# Fitting a minibinder to a Bacillus Mov34/MPN/PAD-1 family protein

A surface that mixes exposed backbone, hydrophobic patches and charged groups poses a chemical problem: a binder must cover the greasy parts while replacing the hydrogen bonds that polar groups make with water. Our target, a Mov34/MPN/PAD-1 family protein from Bacillus, has such a surface.

Target sequence: MSEILYFNTEEAVGVYLKTGLVDKIYQLCEEAYPNETGGILIGKYNSNFKHANVTMITGAPADSKAGRTWFYRGTTGLQELLDELWDTQDSYYLGEWHYHPDGVSSPSIQDLIEMKAISMNEEYNCPEPLLLIVGGSSIHQTFNCSVYIYLRDKNRLFPFLKSK

Starting minibinder: QTYKELLLEILEELDRLAERAESESESESESDGRFRAARRKKRPFRINTPLFYSSSDDEDDDDEEYIKYRKEALESYKRVIESYSQ

The two are predicted to dock like this:
């Protein structure tokens, strides 16, 4: 199955997204419309630690809440899932995704602060969290997504460019 | 004080703490890739803190749930800041 590559040349870092994952994300966004939604990104880094391979995404945990302009990502079931994937598939937390209904796929200040907080939160053990934001909507046939990485050692969020 | 102004203050404080933490960290190798977390073995990640996202930083919102969950987010940022303060 083909993968979508996202790359940042300046930082020499990349992300592979399994093709079916974007379709699954868009379907979740369509089901939530006109509300926000989101979940986590799961997978593994490659052996040279220059790329992340996103192999699974979740939808919103059951204790999540949302409005048209905001999303509270709850935690129900996430730890059990991550513990099992770590033990059985050598897969782990890579980052977050969420939806801006009919909006732009760019992070808000609120989104940026969350990424900084994740990168500094030792319990997440993820100083380079990924962020995937969906914009647009199915109704208007405008779904798009953008991918970012927060680099704690650079204290910045960096966008990726889609390779193909 | 508006919520956006409060977020900008939090952003500034997190930036200051992140810069200090990076100056004190042990960098391993110049040839290694960017994803440092993978070097830590056998540690399950703990996802016990909910997160709060939004498509707008401006607010004039009487949505009680929005106000509730943004307050929870502010408290979580406070805990992160406290964990880095000496």
């Amino acid at each position: 199955m083909s993968e979508i590559l996202y790359f940042n040349t300046e930082e020499a870092v990349g992300v592979y997204l399994k093709t079916g994952l974007v379709d699954k994300i868009y379907q979740l966004c369509e089901e939530a419309y006109p509300n926000e939604t989101g979940g986590i990104l799961i997978g593994k880094y490659n052996s040279n630690f220059k790329h992340a391979n996103v192999t699974m995404i979740t939808g919103a945990p059951a204790d999540s809440k949302a409005g048209r302009t905001w999303f509270y990502r709850g935690t129900t079931g996430l730890q059990e899932l991550l513990d099992e994937l770590w033990d059985t598939q050598d897969s782990y937390y890579l980052g977050e995704w969420h939806y801006h209904p009919d909006g732009v796929s760019s992070p808000s200040i609120q989104d940026l602060i969350e990424m900084k907080a994740i990168s500094m939160n030792e319990e997440y053990n993820c100083p380079e969290p990924l962020l995937l934001i969906v914009g647009g909507s199915s109704i208007h046939q405008t779904f798009n997504c953008s991918v970012y990485i927060y680099l704690r050692d650079k204290n910045r969020l960096f966008p990726f460019l889609k390779s193909k | 004080q508006t919520y956006k102004e409060l977020l900008l203050e939090i952003l500034e404080e997190l930036d200051r703490l992140a810069e200090r933490a990076e100056s004190e960290s042990e960098s391993e190798s110049e040839s290694d890739g960017r994803f440092r977390a993978a070097r830590r073995k056998k540690r399950p990640f703990r996802i016990n803190t909910p997160l709060f996202y939004s498509s707008s930083d401006d607010e004039d919102d009487d949505d009680e749930e929005y106000i509730k969950y943004r307050k929870e987010a502010l408290e979580s940022y406070k805990r992160v800041i406290e964990s880095y303060s000496q």

All structures and binding effects here are computed, not measured.

The binder's first and third helices flank the target helix bearing I109, I113 and M120, while its short strand pairs with target F71 and R73. Each candidate is compared with the parent sequence, the best design so far, and only improved candidates pass on their mutations.

## R34->I + A37->K + L51->Y + D57->N

One would expect this candidate to bind more weakly than the parent sequence. In the binder's strand, Y51 keeps its backbone bond to target R73 and reaches N121 and Y124, but gives up leucine's packing against R73 and E96. In the loops, binder I34 loses a salt bridge to target D153, and N57 slips off target I109. K37, in the binder's second helix, gains contact with target F49. Any of these mutations could contribute to the decline.

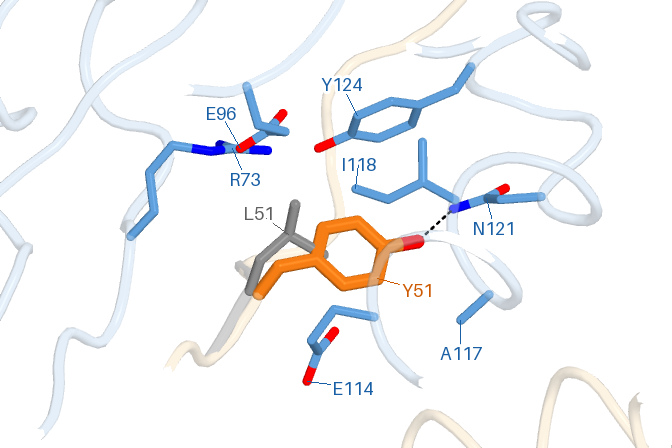
L51->Y near target R73, E96, N121 and Y124, with the old side chain gray, the new one orange and target residues blue. In every panel, a dashed line is a polar contact in that particular model; the text follows the consensus of the predictions, so the two can differ.

## A18->M

According to the prediction, A18->M makes the binder no better or worse at holding the target. This first-helix alanine touches target M120, and methionine also reaches Y150, R152 and N155. The wider contact brings no evident benefit, so alanine stays.

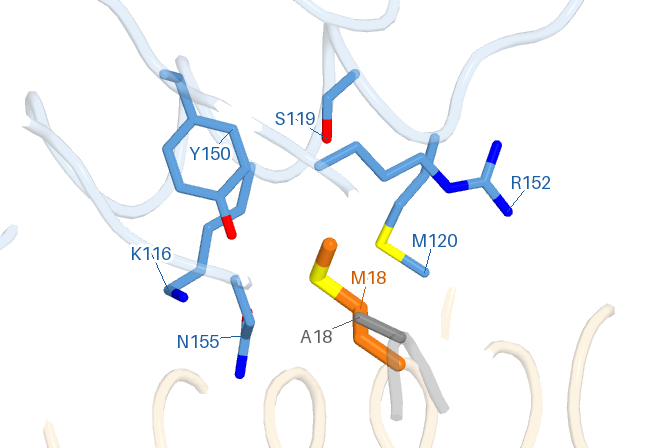
A18->M beside target M120, Y150, R152 and N155.

## R46->N

The computed verdict on R46->N is an equivalent binder. This loop residue still rests against target E123 but loses their backbone hydrogen bond. New bonds elsewhere, including one from binder Y84 to target R152, may compensate.

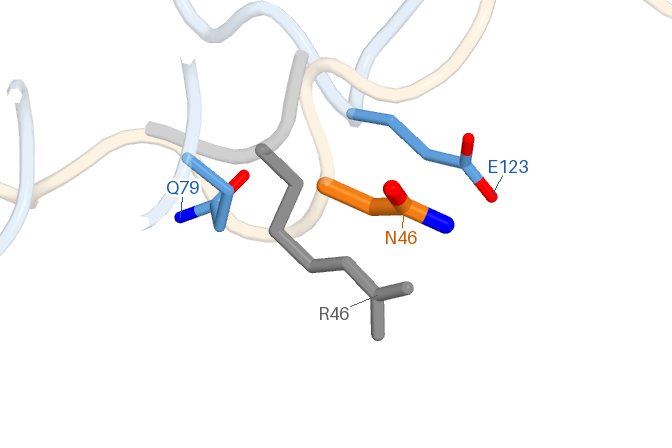
R46->N with target Q79 and E123.

## K42->M

Put simply, K42->M is predicted to leave the binder sticking just as before. The loop lysine only grazes target W86, whereas methionine settles against target N125. That contact seems to add little.

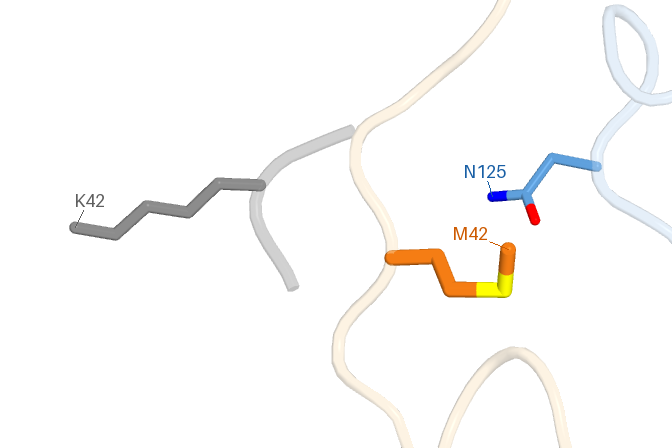
K42->M near target N125, with the old binder overlaid on the new pose.

## R46->G

With R46->G, modelled affinity holds. Glycine gives up both the packing and the backbone bond with target E123, and its backbone bonds to target Q79 instead. Together with the asparagine result, this suggests that the loop can manage without this arginine.

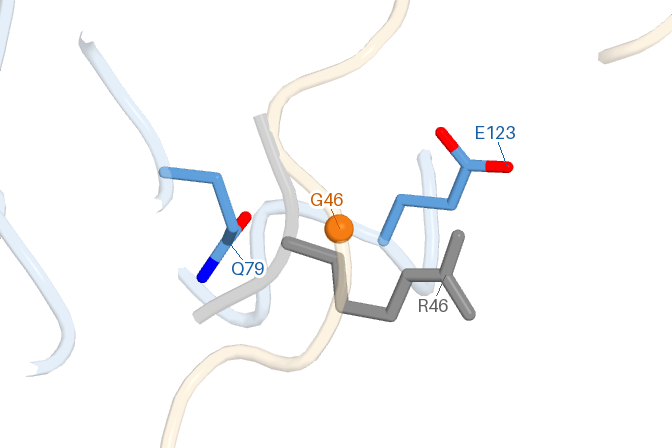
R46->G with target Q79 and E123.

## K4->R + L8->F + L17->M + Y77->M

The prediction classes this candidate as affinity-neutral. In the binder's third helix, M77 retains contact with target A117 but loses tyrosine's packing on I113 and hydrogen bonds to Q110 and E114. In the first helix, R4 loosens its contact with target I109, F8 maintains one, and position 17 still only skims target M120. New packing of binder E72 and A73 on target Y72 may offset the losses.

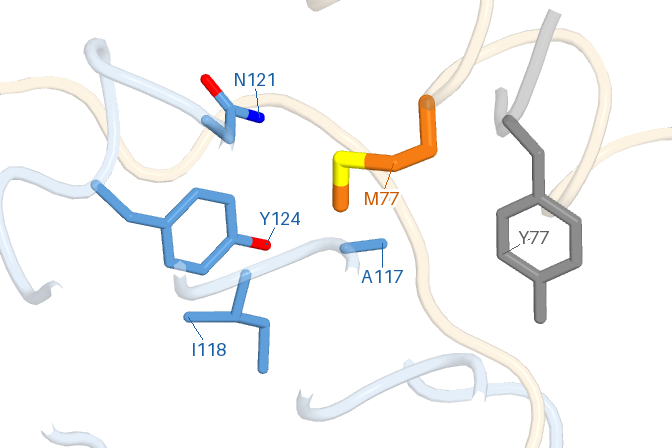
Y77->M near target A117, I118, N121 and Y124, with the old binder overlaid on the new pose.

## L17->N + A18->S + F35->P + D63->N

One would expect this candidate to bind just as tightly as the parent sequence. Binder loop residue F35 nestles among target V13, Y45, F49 and I149. Proline, which cannot donate a backbone hydrogen bond, makes no lasting contact, and neighboring binder R34 also lets go. Binder S18 and N63 largely release target M120 and W70, respectively, while N17 remains peripheral. The contacts do not explain why so much loss is tolerated.

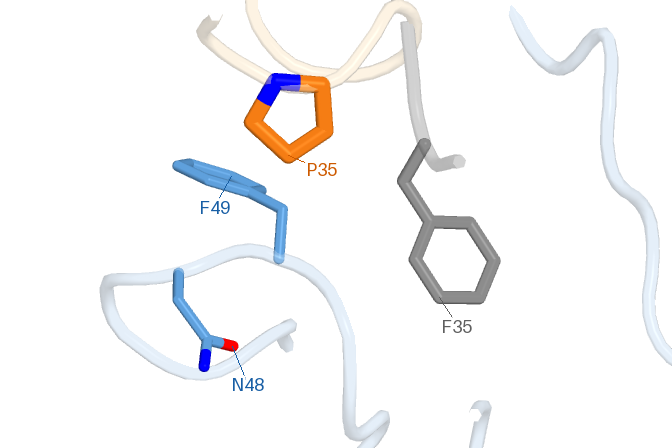
F35->P near target N48 and F49, with the old binder overlaid on the new pose.

## F35->L

According to the prediction, F35->L leaves the binder's grip unchanged. Leucine preserves the backbone bond to target F49 and most of the packing, though it no longer reaches E128 or I149. As with proline, the aromatic ring appears dispensable.

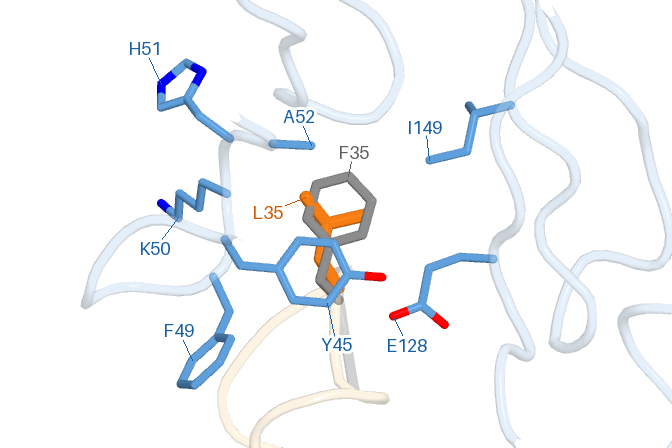
F35->L among target Y45, F49, E128 and I149.

## S55->T

The computed verdict on S55->T is an improved binder. Just beyond the binder's strand, threonine preserves serine's hydrogen bonds to target E36, backbone pairing with T69 and contact with H100, and now also packs against T69. Its extra methyl group plausibly adds packing without sacrificing the hydroxyl, and its branching may steady the loop. This candidate becomes the parent sequence.

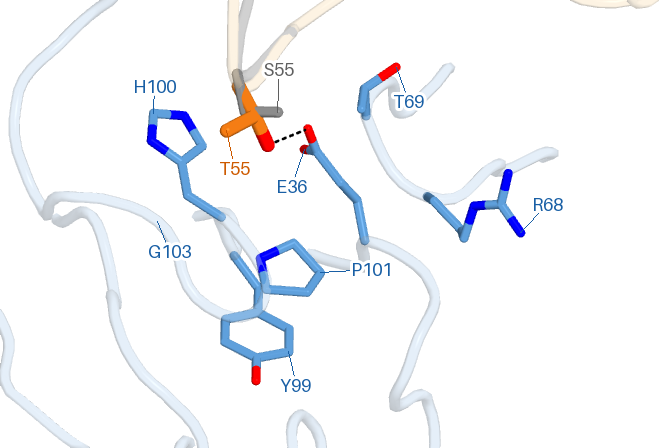
S55->T beside target E36, T69 and H100.

## L14->N + E19->R + K42->L + D57->E

Put simply, these mutations are predicted to make the binder stick less tightly. In the first helix, N14 keeps contact with target K116 but loses M120, and nearby binder L11 loses target K116. Binder R19 makes no lasting contact, L42 remains marginal, and loop residue E57 adds a hydrogen bond to target S108. Replacing a helical leucine with polar asparagine is a plausible cost, though it is not tested alone. The parent sequence stays.

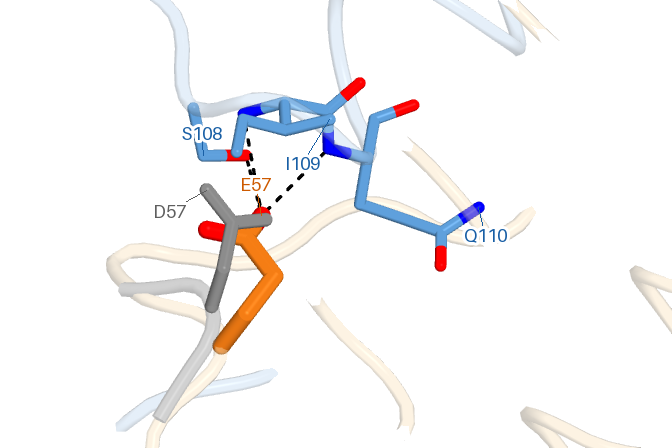
D57->E with target S108, I109 and Q110.

## F45->M + N48->D + L51->A + F52->V

After these mutations, predicted affinity holds. In the binder's strand, A51 loses target E96 and I118 but keeps its backbone bond to R73, while V52 retains only target Q110. In the preceding loop, M45 keeps its backbone bond to target Q79, and D48 brings a negative charge close to target E123. The surviving backbone bonds may help, but the contacts do not fully explain this tolerance.

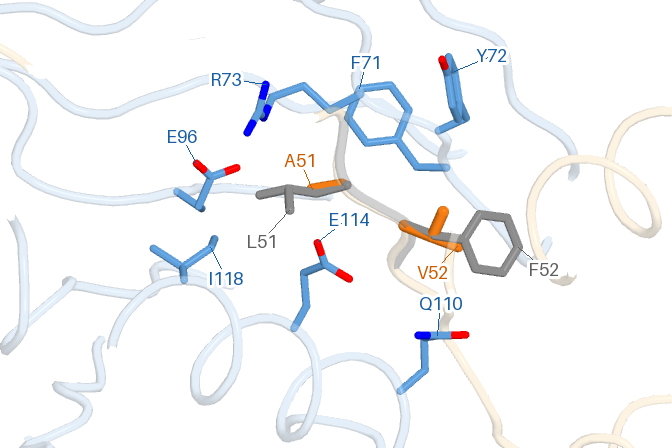
L51->A + F52->V near target Y72, R73, E96, Q110 and E114.

## A21->L + P44->R + D57->E + V80->L

The prediction classes this candidate as affinity-enhancing. Binder loop residue R44 trades proline's contact with target W86 for a salt bridge to D83. In the third helix, the longer L80 covers target A117 as well as M120. Binder E57 keeps aspartate's hydrogen bonds to the backbone of target I109 and Q110, at a helix start that suits a negative charge. Binder position 21 still has no stable target contact.

The salt bridge and added packing are plausible contributors, but neither is isolated, and D57->E also appears in a candidate predicted to bind more weakly. All four mutations enter the parent sequence.

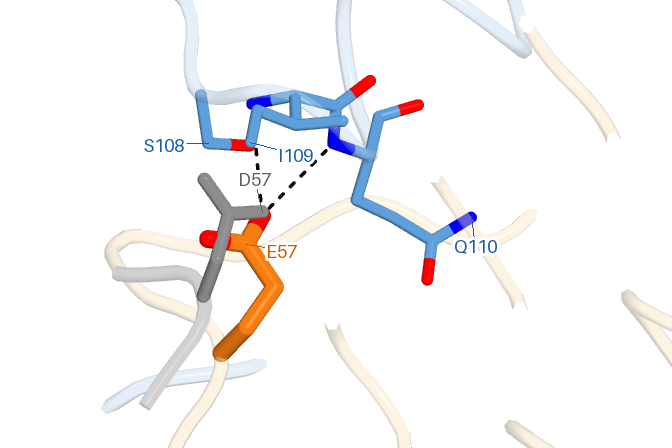
D57->E beside target S108, I109 and Q110.

## L8->M

One would expect the L8->M variant to bind as tightly as the parent sequence. Both side chains reach from the first helix to target I109, so this hydrophobic exchange apparently changes little. Leucine stays.

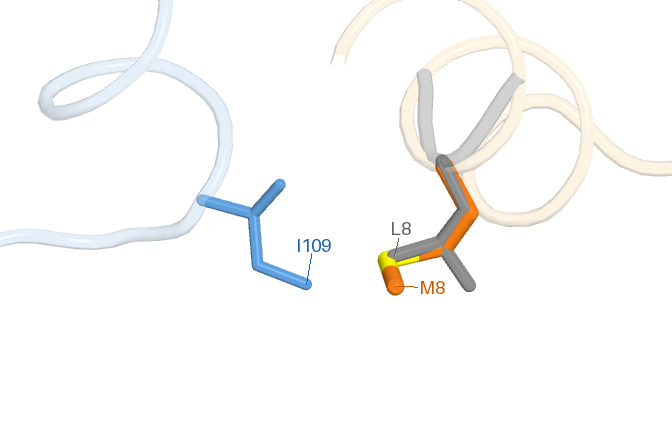
L8->M next to target I109.

## L7->V + F35->L + E65->N + Y69->K

According to the prediction, these mutations make the binder worse at holding the target. Third-helix positions 65 and 69 both lose target W70, leaving N65 against target K65 and K69 against target Y72. The binder's shorter V7 loses target Q110, while L35 keeps most of its packing. Since F35->L alone is neutral in an earlier parent sequence, suspicion falls on the other mutations, perhaps through uncovering the target's tryptophan. None is kept.

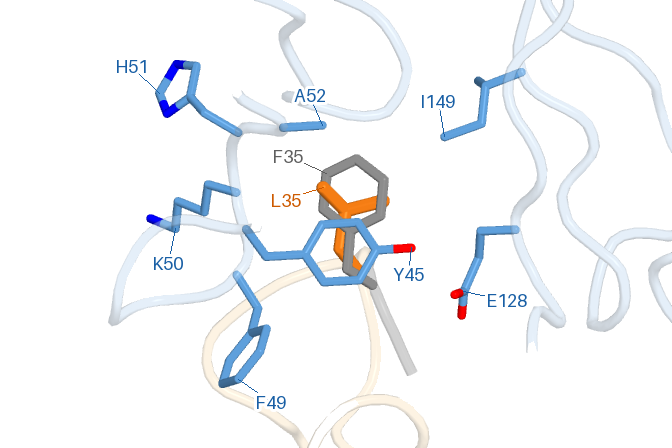
F35->L among target Y45, F49, H51 and E128.

## L8->N + R36->P + A38->V + K41->R

The computed verdict on this candidate is an equivalent binder. Binder N8 largely releases target I109, and V38 in the second helix loses target Y45. Binder positions 36 and 41 only brush the target before and after mutation. These positions seem to contribute little, and the parent sequence stays.

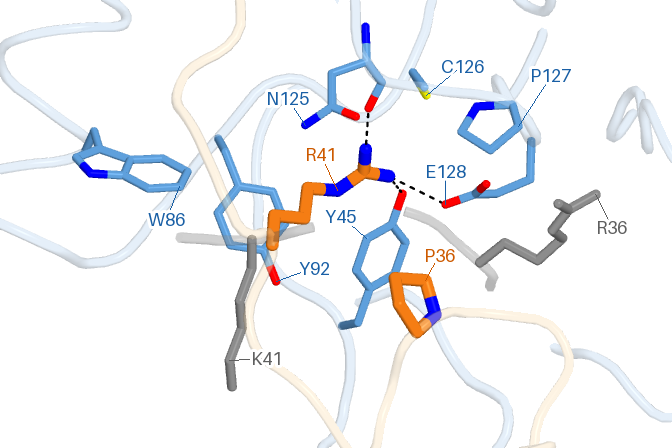
K41->R + R36->P near target Y45, W86, Y92, N125 and E128.

## The resulting design

The best design carries A21->L + P44->R + S55->T + D57->E + V80->L. It is predicted to bind better than the starting minibinder, and its interface is modelled with confidence.

Final sequence: QTYKELLLEILEELDRLAERLESESESESESDGRFRAARRKKRRFRINTPLFYSTSEDEDDDDEEYIKYRKEALESYKRLIESYSQ

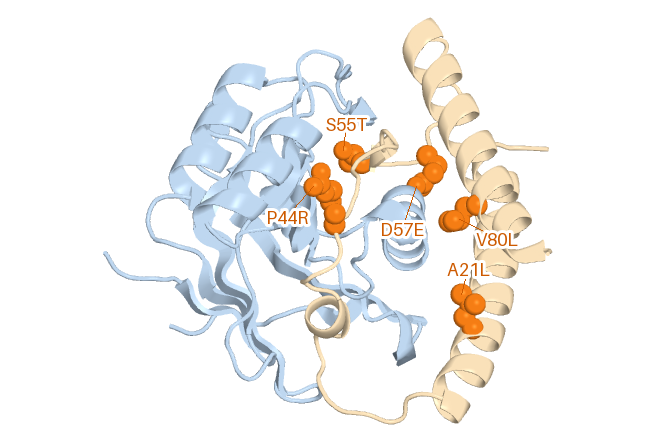
The final complex, with the target pale blue, the binder pale orange and side chains that differ from the start as orange spheres.

## What this target wants from a binder

The predictions favor an extended segment, binder positions 45 to 55, held by backbone hydrogen bonds. Within it, hydrophobic I47 lies against target L78 and L82, and aromatic Y53 bonds to target E96, although neither is tested by mutation. The clearest preference is for threonine at binder position 55, which bonds to target E36 while packing against T69.

Around this segment, the favored design has a positive side chain at 44 facing target D83, an acid at 57 capping the target helix, and leucine at 80 over target A117 and M120. These are supported only as a group, together with binder L21.

The predictions also favor keeping leucines at binder positions 7 and 14, and keeping E65 and Y69 against target W70. Shortening position 7, making 14 polar, uncovering that tryptophan and placing tyrosine at 51 are best avoided, though each warning comes from combined mutations. Binder positions 8, 18, 35, 42 and 46 tolerate substitution, and extra contacts at 18 or 42 bring no predicted gain.